Researcher: How does a binder cover exposed methionines on a surface that also carries acidic and basic side chains? That is the problem at this site on a winged helix-turn-helix transcriptional regulator from the Terrabacteria group.

The target sequence is: MVTTGDVRFGFQSPGDSPGFLLLQITQLWQRRQRAALEPLNLTHGQFVLLAGIGWLAKMGEPISQVQLAQHVEADVMMTSEVLRSLERKGLVERTPHPHDSRAKALRLTPAAGPLVNQAVEIVEQVDREFFAVLGDNLPHMLDLMQRLLDQDE

The starting design, a 93-residue helical minibinder, is: STEAEKEQRLYELFVRLTELLEDPNASYDEIDEVEYQIGEMFREMFGFSDDDAVNYNNKGLFDFLRERLEDNEEIREVLDKLEERLREYAERN

Modelled complex:
Amino acid sequence: MVTTGDVRFGFQSPGDSPGFLLLQITQLWQRRQRAALEPLNLTHGQFVLLAGIGWLAKMGEPISQVQLAQHVEADVMMTSEVLRSLERKGLVERTPHPHDSRAKALRLTPAAGPLVNQAVEIVEQVDREFFAVLGDNLPHMLDLMQRLLDQDE
Amino acid sequence: STEAEKEQRLYELFVRLTELLEDPNASYDEIDEVEYQIGEMFREMFGFSDDDAVNYNNKGLFDFLRERLEDNEEIREVLDKLEERLREYAERN
């Protein structure tokens, strides 16, 4: 089956490789999300944490830093550094946690609410535009993506 | 600082965080300060961005660290312990 010293590939071109395409789609999507958030002076990571705090607040306070990191599937050590940046921007407050001396409660500041709402609208619009090319195929793609994700569970 | 000096500092921070997580009297401020300094070291040593904070979960991060720092025996030894202590800390909260 191997008749030369050439490298063998299971695909006719890189564009037929699911792994290669997944990487390229992710990079393209990330670039568009970052570009859309830039006018708000937010990184995508900052947005994810702010949105996470907003979501968890609807589920019930107090919200701890560990709870936030788990919710967004982020690393707690790097989350600490990004939260300090958000605190310096006046978007997040950290106060003593009423039930755990080893934790602080997180909340969005009043200034953060409108900004987060604006950022959510922008992120969701980028998402809609990014996937619009799939048309009626989008629900099927979502099903396939979920099946791939279920392997980790 | 040299790469060896940065790795030594990172090792010291990993050891310190592990000690704080094992100490029932450690405060949030003590733990947060060490976590913050580790995050700064990650930016300096590996070029991590805010996006990397939310693109890695703990397992993914520890897999990265084991690969990148595979030649540093002291760091390899502390990573297993630190990962376990962080998992236990997260489970309490």

Modeller: It has to bury nonpolar surface without leaving polar groups unpaired. The structures and binding effects here may be plausible, but all are computed, not measured.

Researcher: Binder L21 hydrogen-bonds through its backbone to target R102, and binder R43 forms a salt bridge with target E81. What do L21R and R43G do?

Modeller: Predicted binding is about the same, so the start remains the working design. R21 only grazes target V76 and R102, and G43 has no lasting contact. The salt bridge seems dispensable, though new hydrogen bonds elsewhere may compensate.

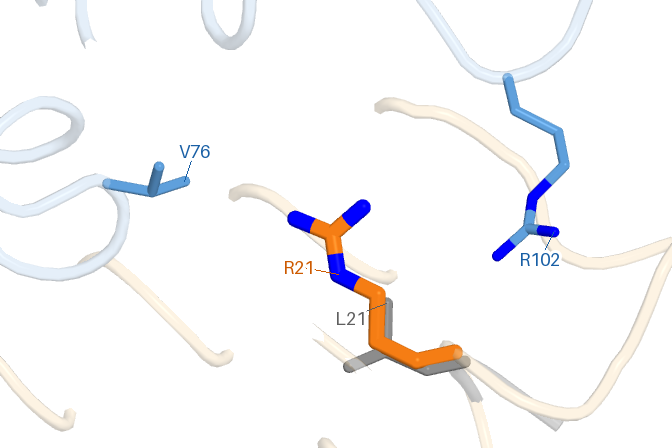
L21R near target V76 and R102, with the old side chain gray, the new one orange and target residues blue. Each close-up shows one of several predicted models, with close polar atoms joined by dashes; a bond that most other predictions lack is treated as absent in the text.

Researcher: And L61V, in helix 4, where leucine rests against target D75 and M78?

Modeller: It is predicted to strengthen binding and joins the working design. Valine keeps only the D75 contact. A smaller side chain may fit better, but the contacts alone don't explain the gain.

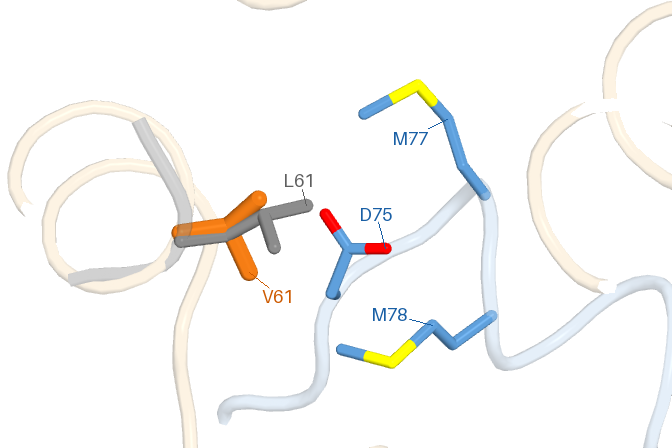
L61V with target D75, M77 and M78.

Researcher: Binder Y56 touches target M78 and pairs backbones with target D75, while binder R92 lies near target R102. What about Y56E with R92Q?

Modeller: That is computed to be strongly unfavorable, and no bound arrangement is reliably predicted. Target E73 and D75 may repel the glutamate, although either change could be responsible.

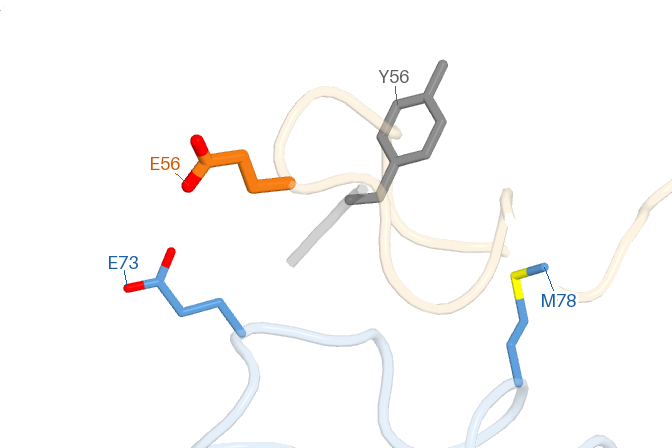
Y56E with target E73 and M78.

Researcher: What about L20P, in helix 1, whose backbone hydrogen-bonds to target R102?

Modeller: It is predicted to weaken binding greatly. P20 makes no persistent target contact. Proline lacks a backbone amide hydrogen, so it probably distorts the helix.

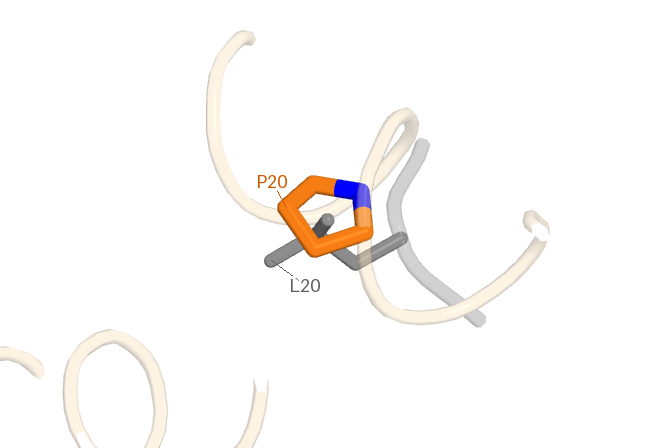
L20P, with no target residue near enough to draw.

Researcher: Binder P24 brushes target R102, and binder E33 pairs with target R84. How do P24V and E33D fare?

Modeller: The variant is computed to be neutral and is not kept. Both contacts persist, so the shorter acid apparently still reaches its salt-bridge partner.

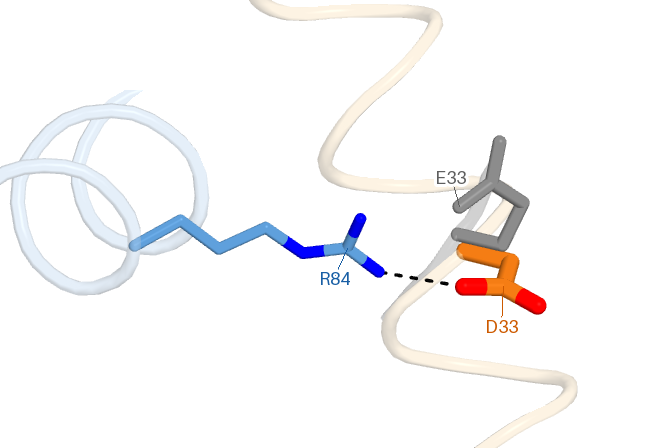
E33D with target R84.

Researcher: What does R43Q do alone, given arginine's salt bridge to target E81?

Modeller: Predicted binding hardly moves, and arginine stays. Glutamine hydrogen-bonds to the same glutamate, suggesting that a positive charge is optional here.

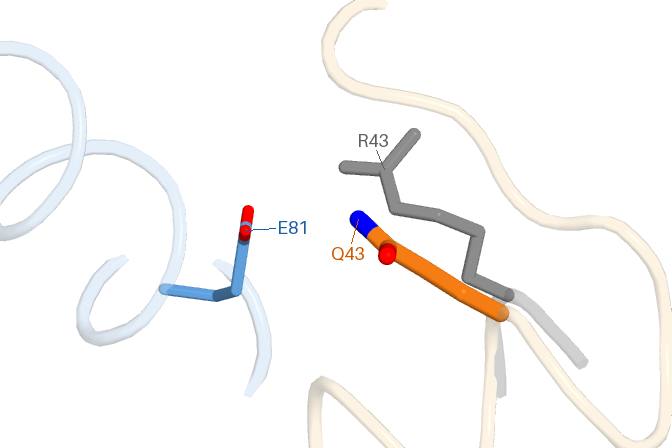
R43Q with target E81.

Researcher: In helix 2, Y28 hydrogen-bonds to target Q65 and R94 and lies against target R102, A103 and K104. Binder D52 skims target M78. What about Y28M with D52I?

Modeller: The pair is computed to be highly unfavorable. M28 keeps the packing and adds target P96 and S101, but loses both of those hydrogen bonds, while I52 has no stable contact. Losing the tyrosine hydroxyl may matter, but its effect isn't isolated.

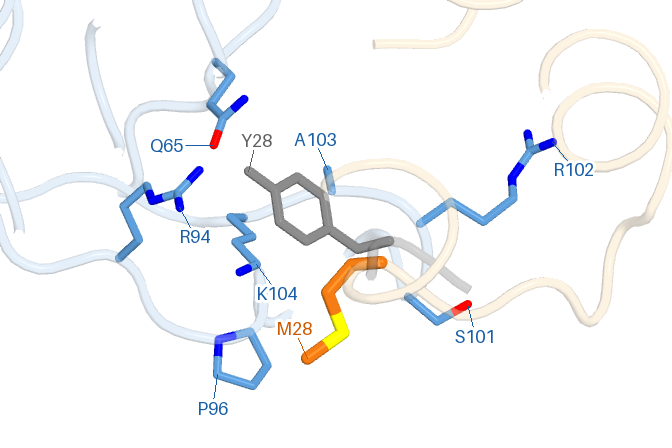
Y28M with target Q65, R94, R102 and K104 among its neighbors.

Researcher: And F48Q, in a binder loop that touches target M78?

Modeller: This single change is predicted to weaken binding sharply, leaving the binder's placement uncertain. A polar amide is probably a poor substitute for an aromatic ring against methionine.

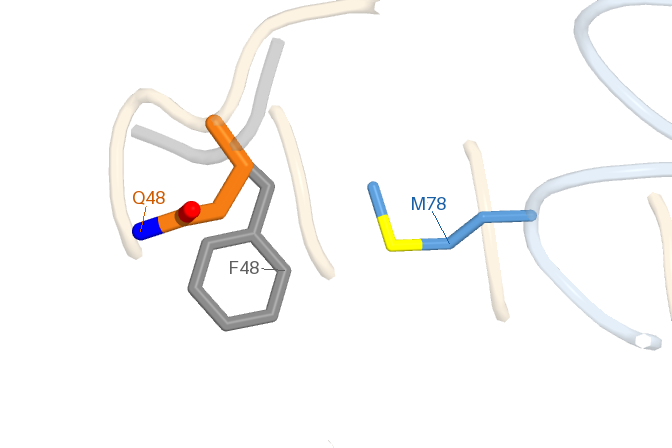
F48Q with target M78.

Researcher: Binder L17 contacts target M77, and binder D29 forms a salt bridge with target K104. What happens with L17M and D29E?

Modeller: Together they are computed to be unfavorable. Neither new residue holds its contact. Both changes preserve the general chemistry, so shape or length may be the issue.

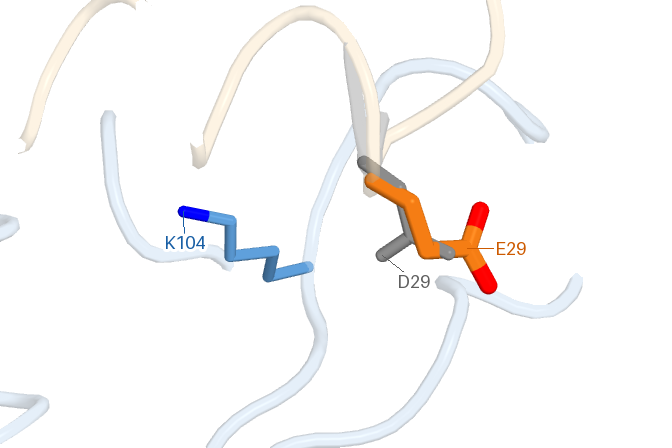
D29E with target K104.

Researcher: What about L17Q alone, at that same contact with target M77?

Modeller: It is predicted to weaken binding. Glutamine still touches the methionine, but binder L86 no longer does. Leucine's shape and nonpolar character may help organize this pocket.

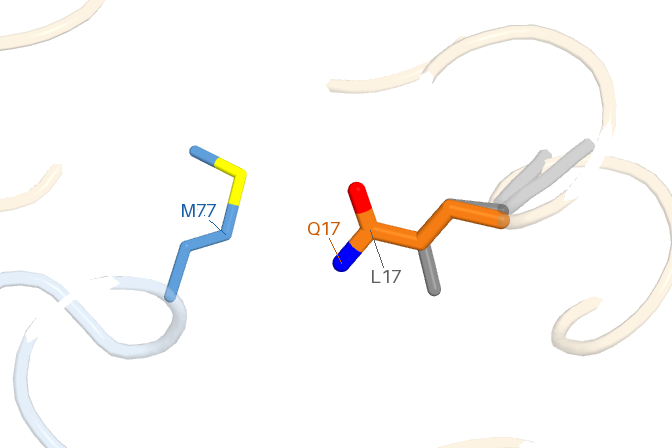
L17Q with target M77.

Researcher: In helix 2, I31 grazes target R102, and F42 lies against target M77 and M78. How do I31Q and F42S fare?

Modeller: They are computed to be very unfavorable. Q31 gains a hydrogen bond to target R102, but S42 scarcely reaches target M78 and loses M77. The missing ring is the likelier cause, though the changes aren't separated.

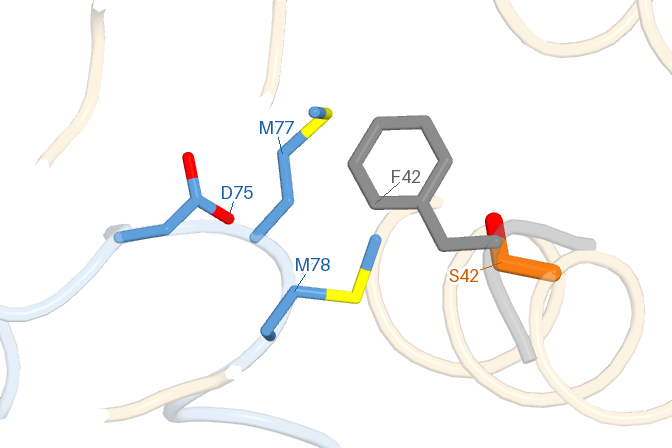
F42S with target D75, M77 and M78.

Researcher: Binder E35 touches target M77, and binder Y56 meets target D75 and M78. What do E35M and Y56K do?

Modeller: They are predicted to strengthen binding, and both join V61 in the working design. M35 nestles against target V76 and M77, while K56 has no regular partner. Binder D32 and N93 gain hydrogen bonds to target Q65 and Q67, respectively. Methionine plausibly suits this nonpolar patch better than an acid, but the gain belongs to the pair.

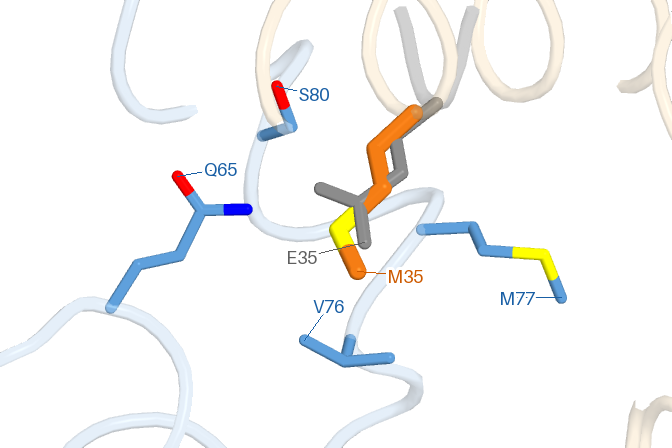
E35M with target Q65, V76, M77 and S80.

Researcher: What if K56Y reverts that unpartnered lysine, alongside A90I in helix 5, where alanine touches target Q70?

Modeller: Predicted binding stays level, so neither is adopted. Y56 regains its backbone bond to target D75, and I90 adds target V66 and V76, while binder N93 loses its bond to target Q67. This hints that lysine isn't essential to the earlier gain.

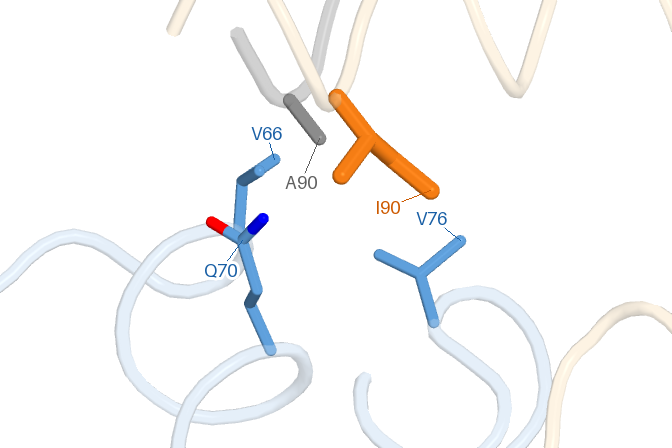
A90I with target V66, Q70 and V76.

Researcher: Binder D32 hydrogen-bonds to target Q65 and S80 and forms salt bridges with target R84 and R94. Binder N57 brushes target E73, A74 and D75. What about D32E with N57H?

Modeller: The computed effect is negligible, and the working design stands. E32 keeps the bridge to target R94 and the backbone bond to target S80 but loses the other polar links, while H57 stays peripheral. The network seems to have some slack.

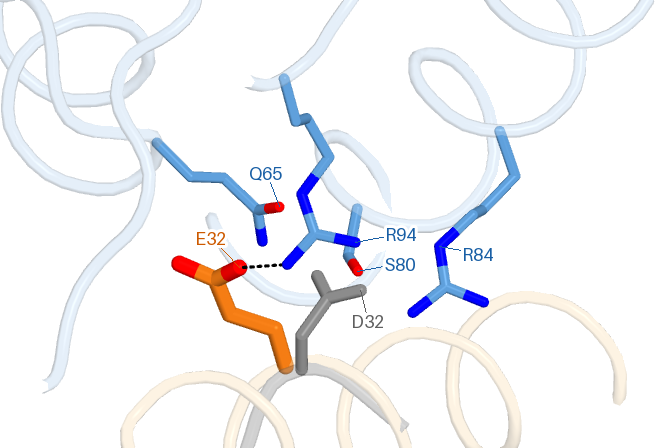
D32E with target Q65, S80, R84 and R94.

Researcher: And N57D alone, in that loop skirting target E73, A74 and D75?

Modeller: It is computed to be neutral and is left out. The contacts remain faint, perhaps too faint for charge repulsion to matter.

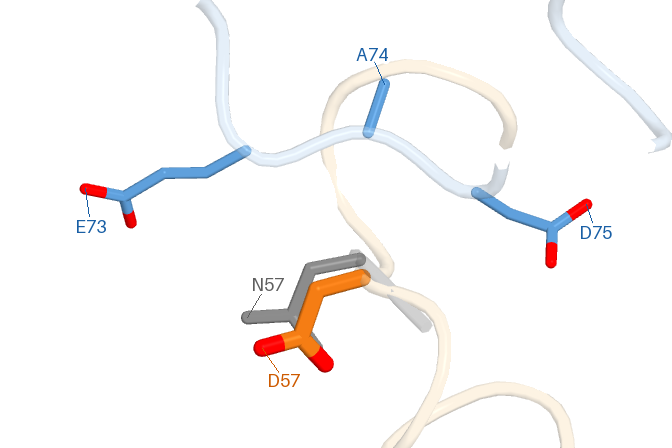
N57D with target E73, A74 and D75.

Researcher: In helix 3, D50 hydrogen-bonds to target T43, touches target V82 and sits near target E81. Binder A53 pairs backbones with target D75 and touches target M78. How do D50N and A53Y fare?

Modeller: They are predicted to weaken binding severely. Y53 spreads across target G45, L49, A74, M78 and V82, yet both original hydrogen bonds disappear. The bulky ring may displace the helix, though D50N could also contribute.

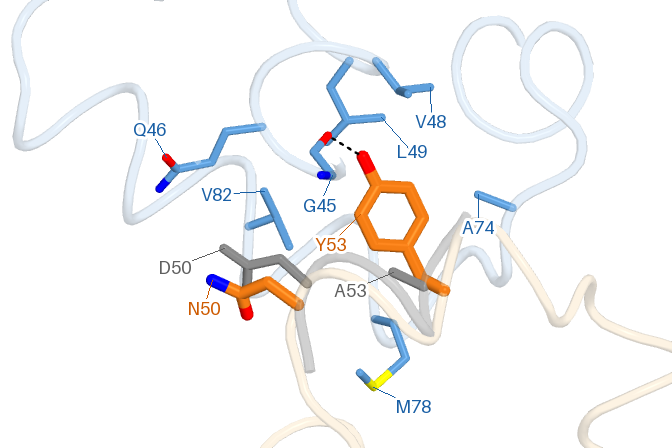
A53Y and D50N with target residues including G45, L49, A74, M78 and V82.

Researcher: What about R43K and A90H, at the contacts with target E81 and Q70, respectively?

Modeller: Binding is predicted to be essentially unchanged, so neither carries forward. K43 preserves the salt bridge, and H90 adds target V66 and V76 and a backbone bond to target Q70. As with isoleucine, extra contact here seems to buy little.

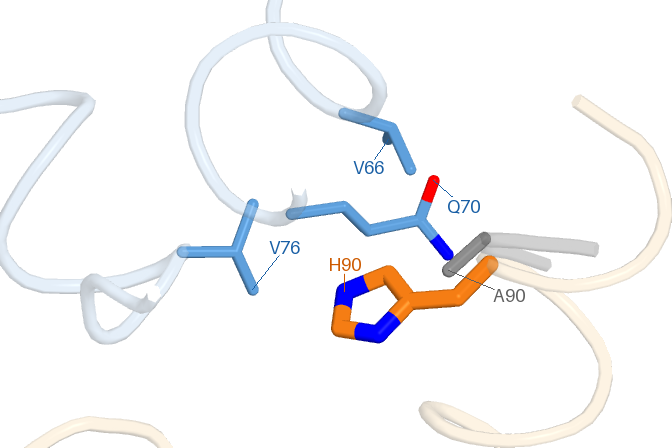
A90H with target V66, Q70 and V76.

Researcher: Binder R43 pairs with target E81, while binder L82 in helix 5 has no consistent target contact. What do R43E and L82F do?

Modeller: The variant is computed to be strongly unfavorable. E43 puts a negative charge beside target E81. Binder F82 and F14 now touch target M77, while binder L17 and F42 lose it. Repulsion, a rearranged pocket or both could explain the result.

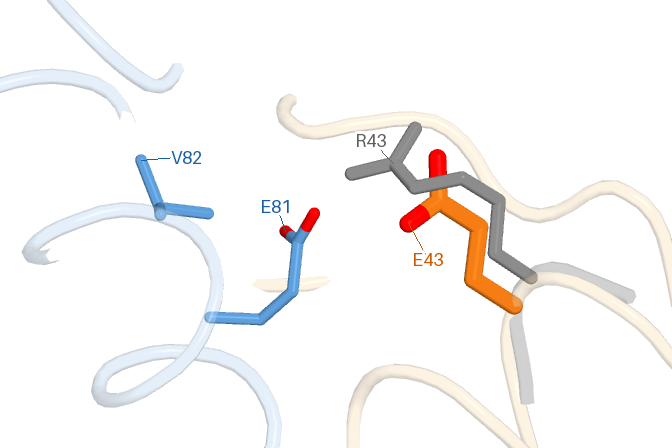
R43E with target E81 and V82.

Researcher: Which design comes out best overall?

Modeller: The one carrying L61V, E35M and Y56K. Together these are predicted to strengthen binding greatly over the start, with a confidently modelled interface.

Its sequence is: STEAEKEQRLYELFVRLTELLEDPNASYDEIDEVMYQIGEMFREMFGFSDDDAVNKNNKGVFDFLRERLEDNEEIREVLDKLEERLREYAERN

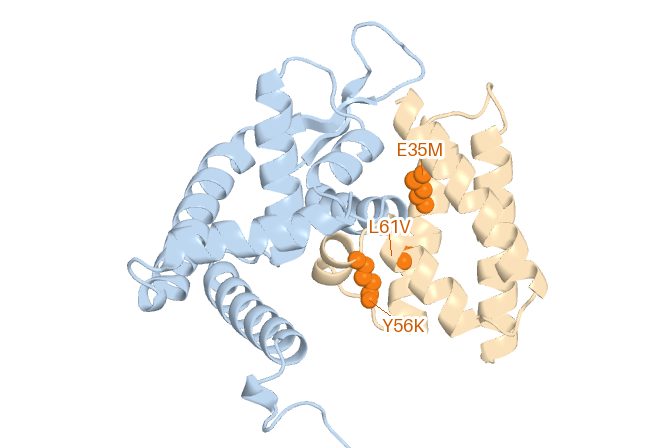
The final complex, with the target pale blue, the binder pale orange and side chains that differ from the start as orange spheres.

Researcher: So what does this target want from a binder?

Modeller: The predictions favor a fitted nonpolar surface around target V76, M77 and M78. On the binder, single changes support leucine at 17, phenylalanine at 48 and valine at 61. Paired changes suggest, less firmly, methionine at 35, phenylalanine at 42 and a small residue at 53.

Around that core, the favored design uses binder Y28 and D50 for hydrogen bonds, and acids at 29, 32 and 33 to meet target K104, R94 and R84. Binder positions 43, 57 and 90 tolerate several side chains.

The predictions argue against proline within helix 1 and polar replacements in the methionine pocket. More tentatively, they disfavor acids at binder 43 or 56 and large rings at 53 or 82. Additional contacts alone do not ensure stronger predicted binding.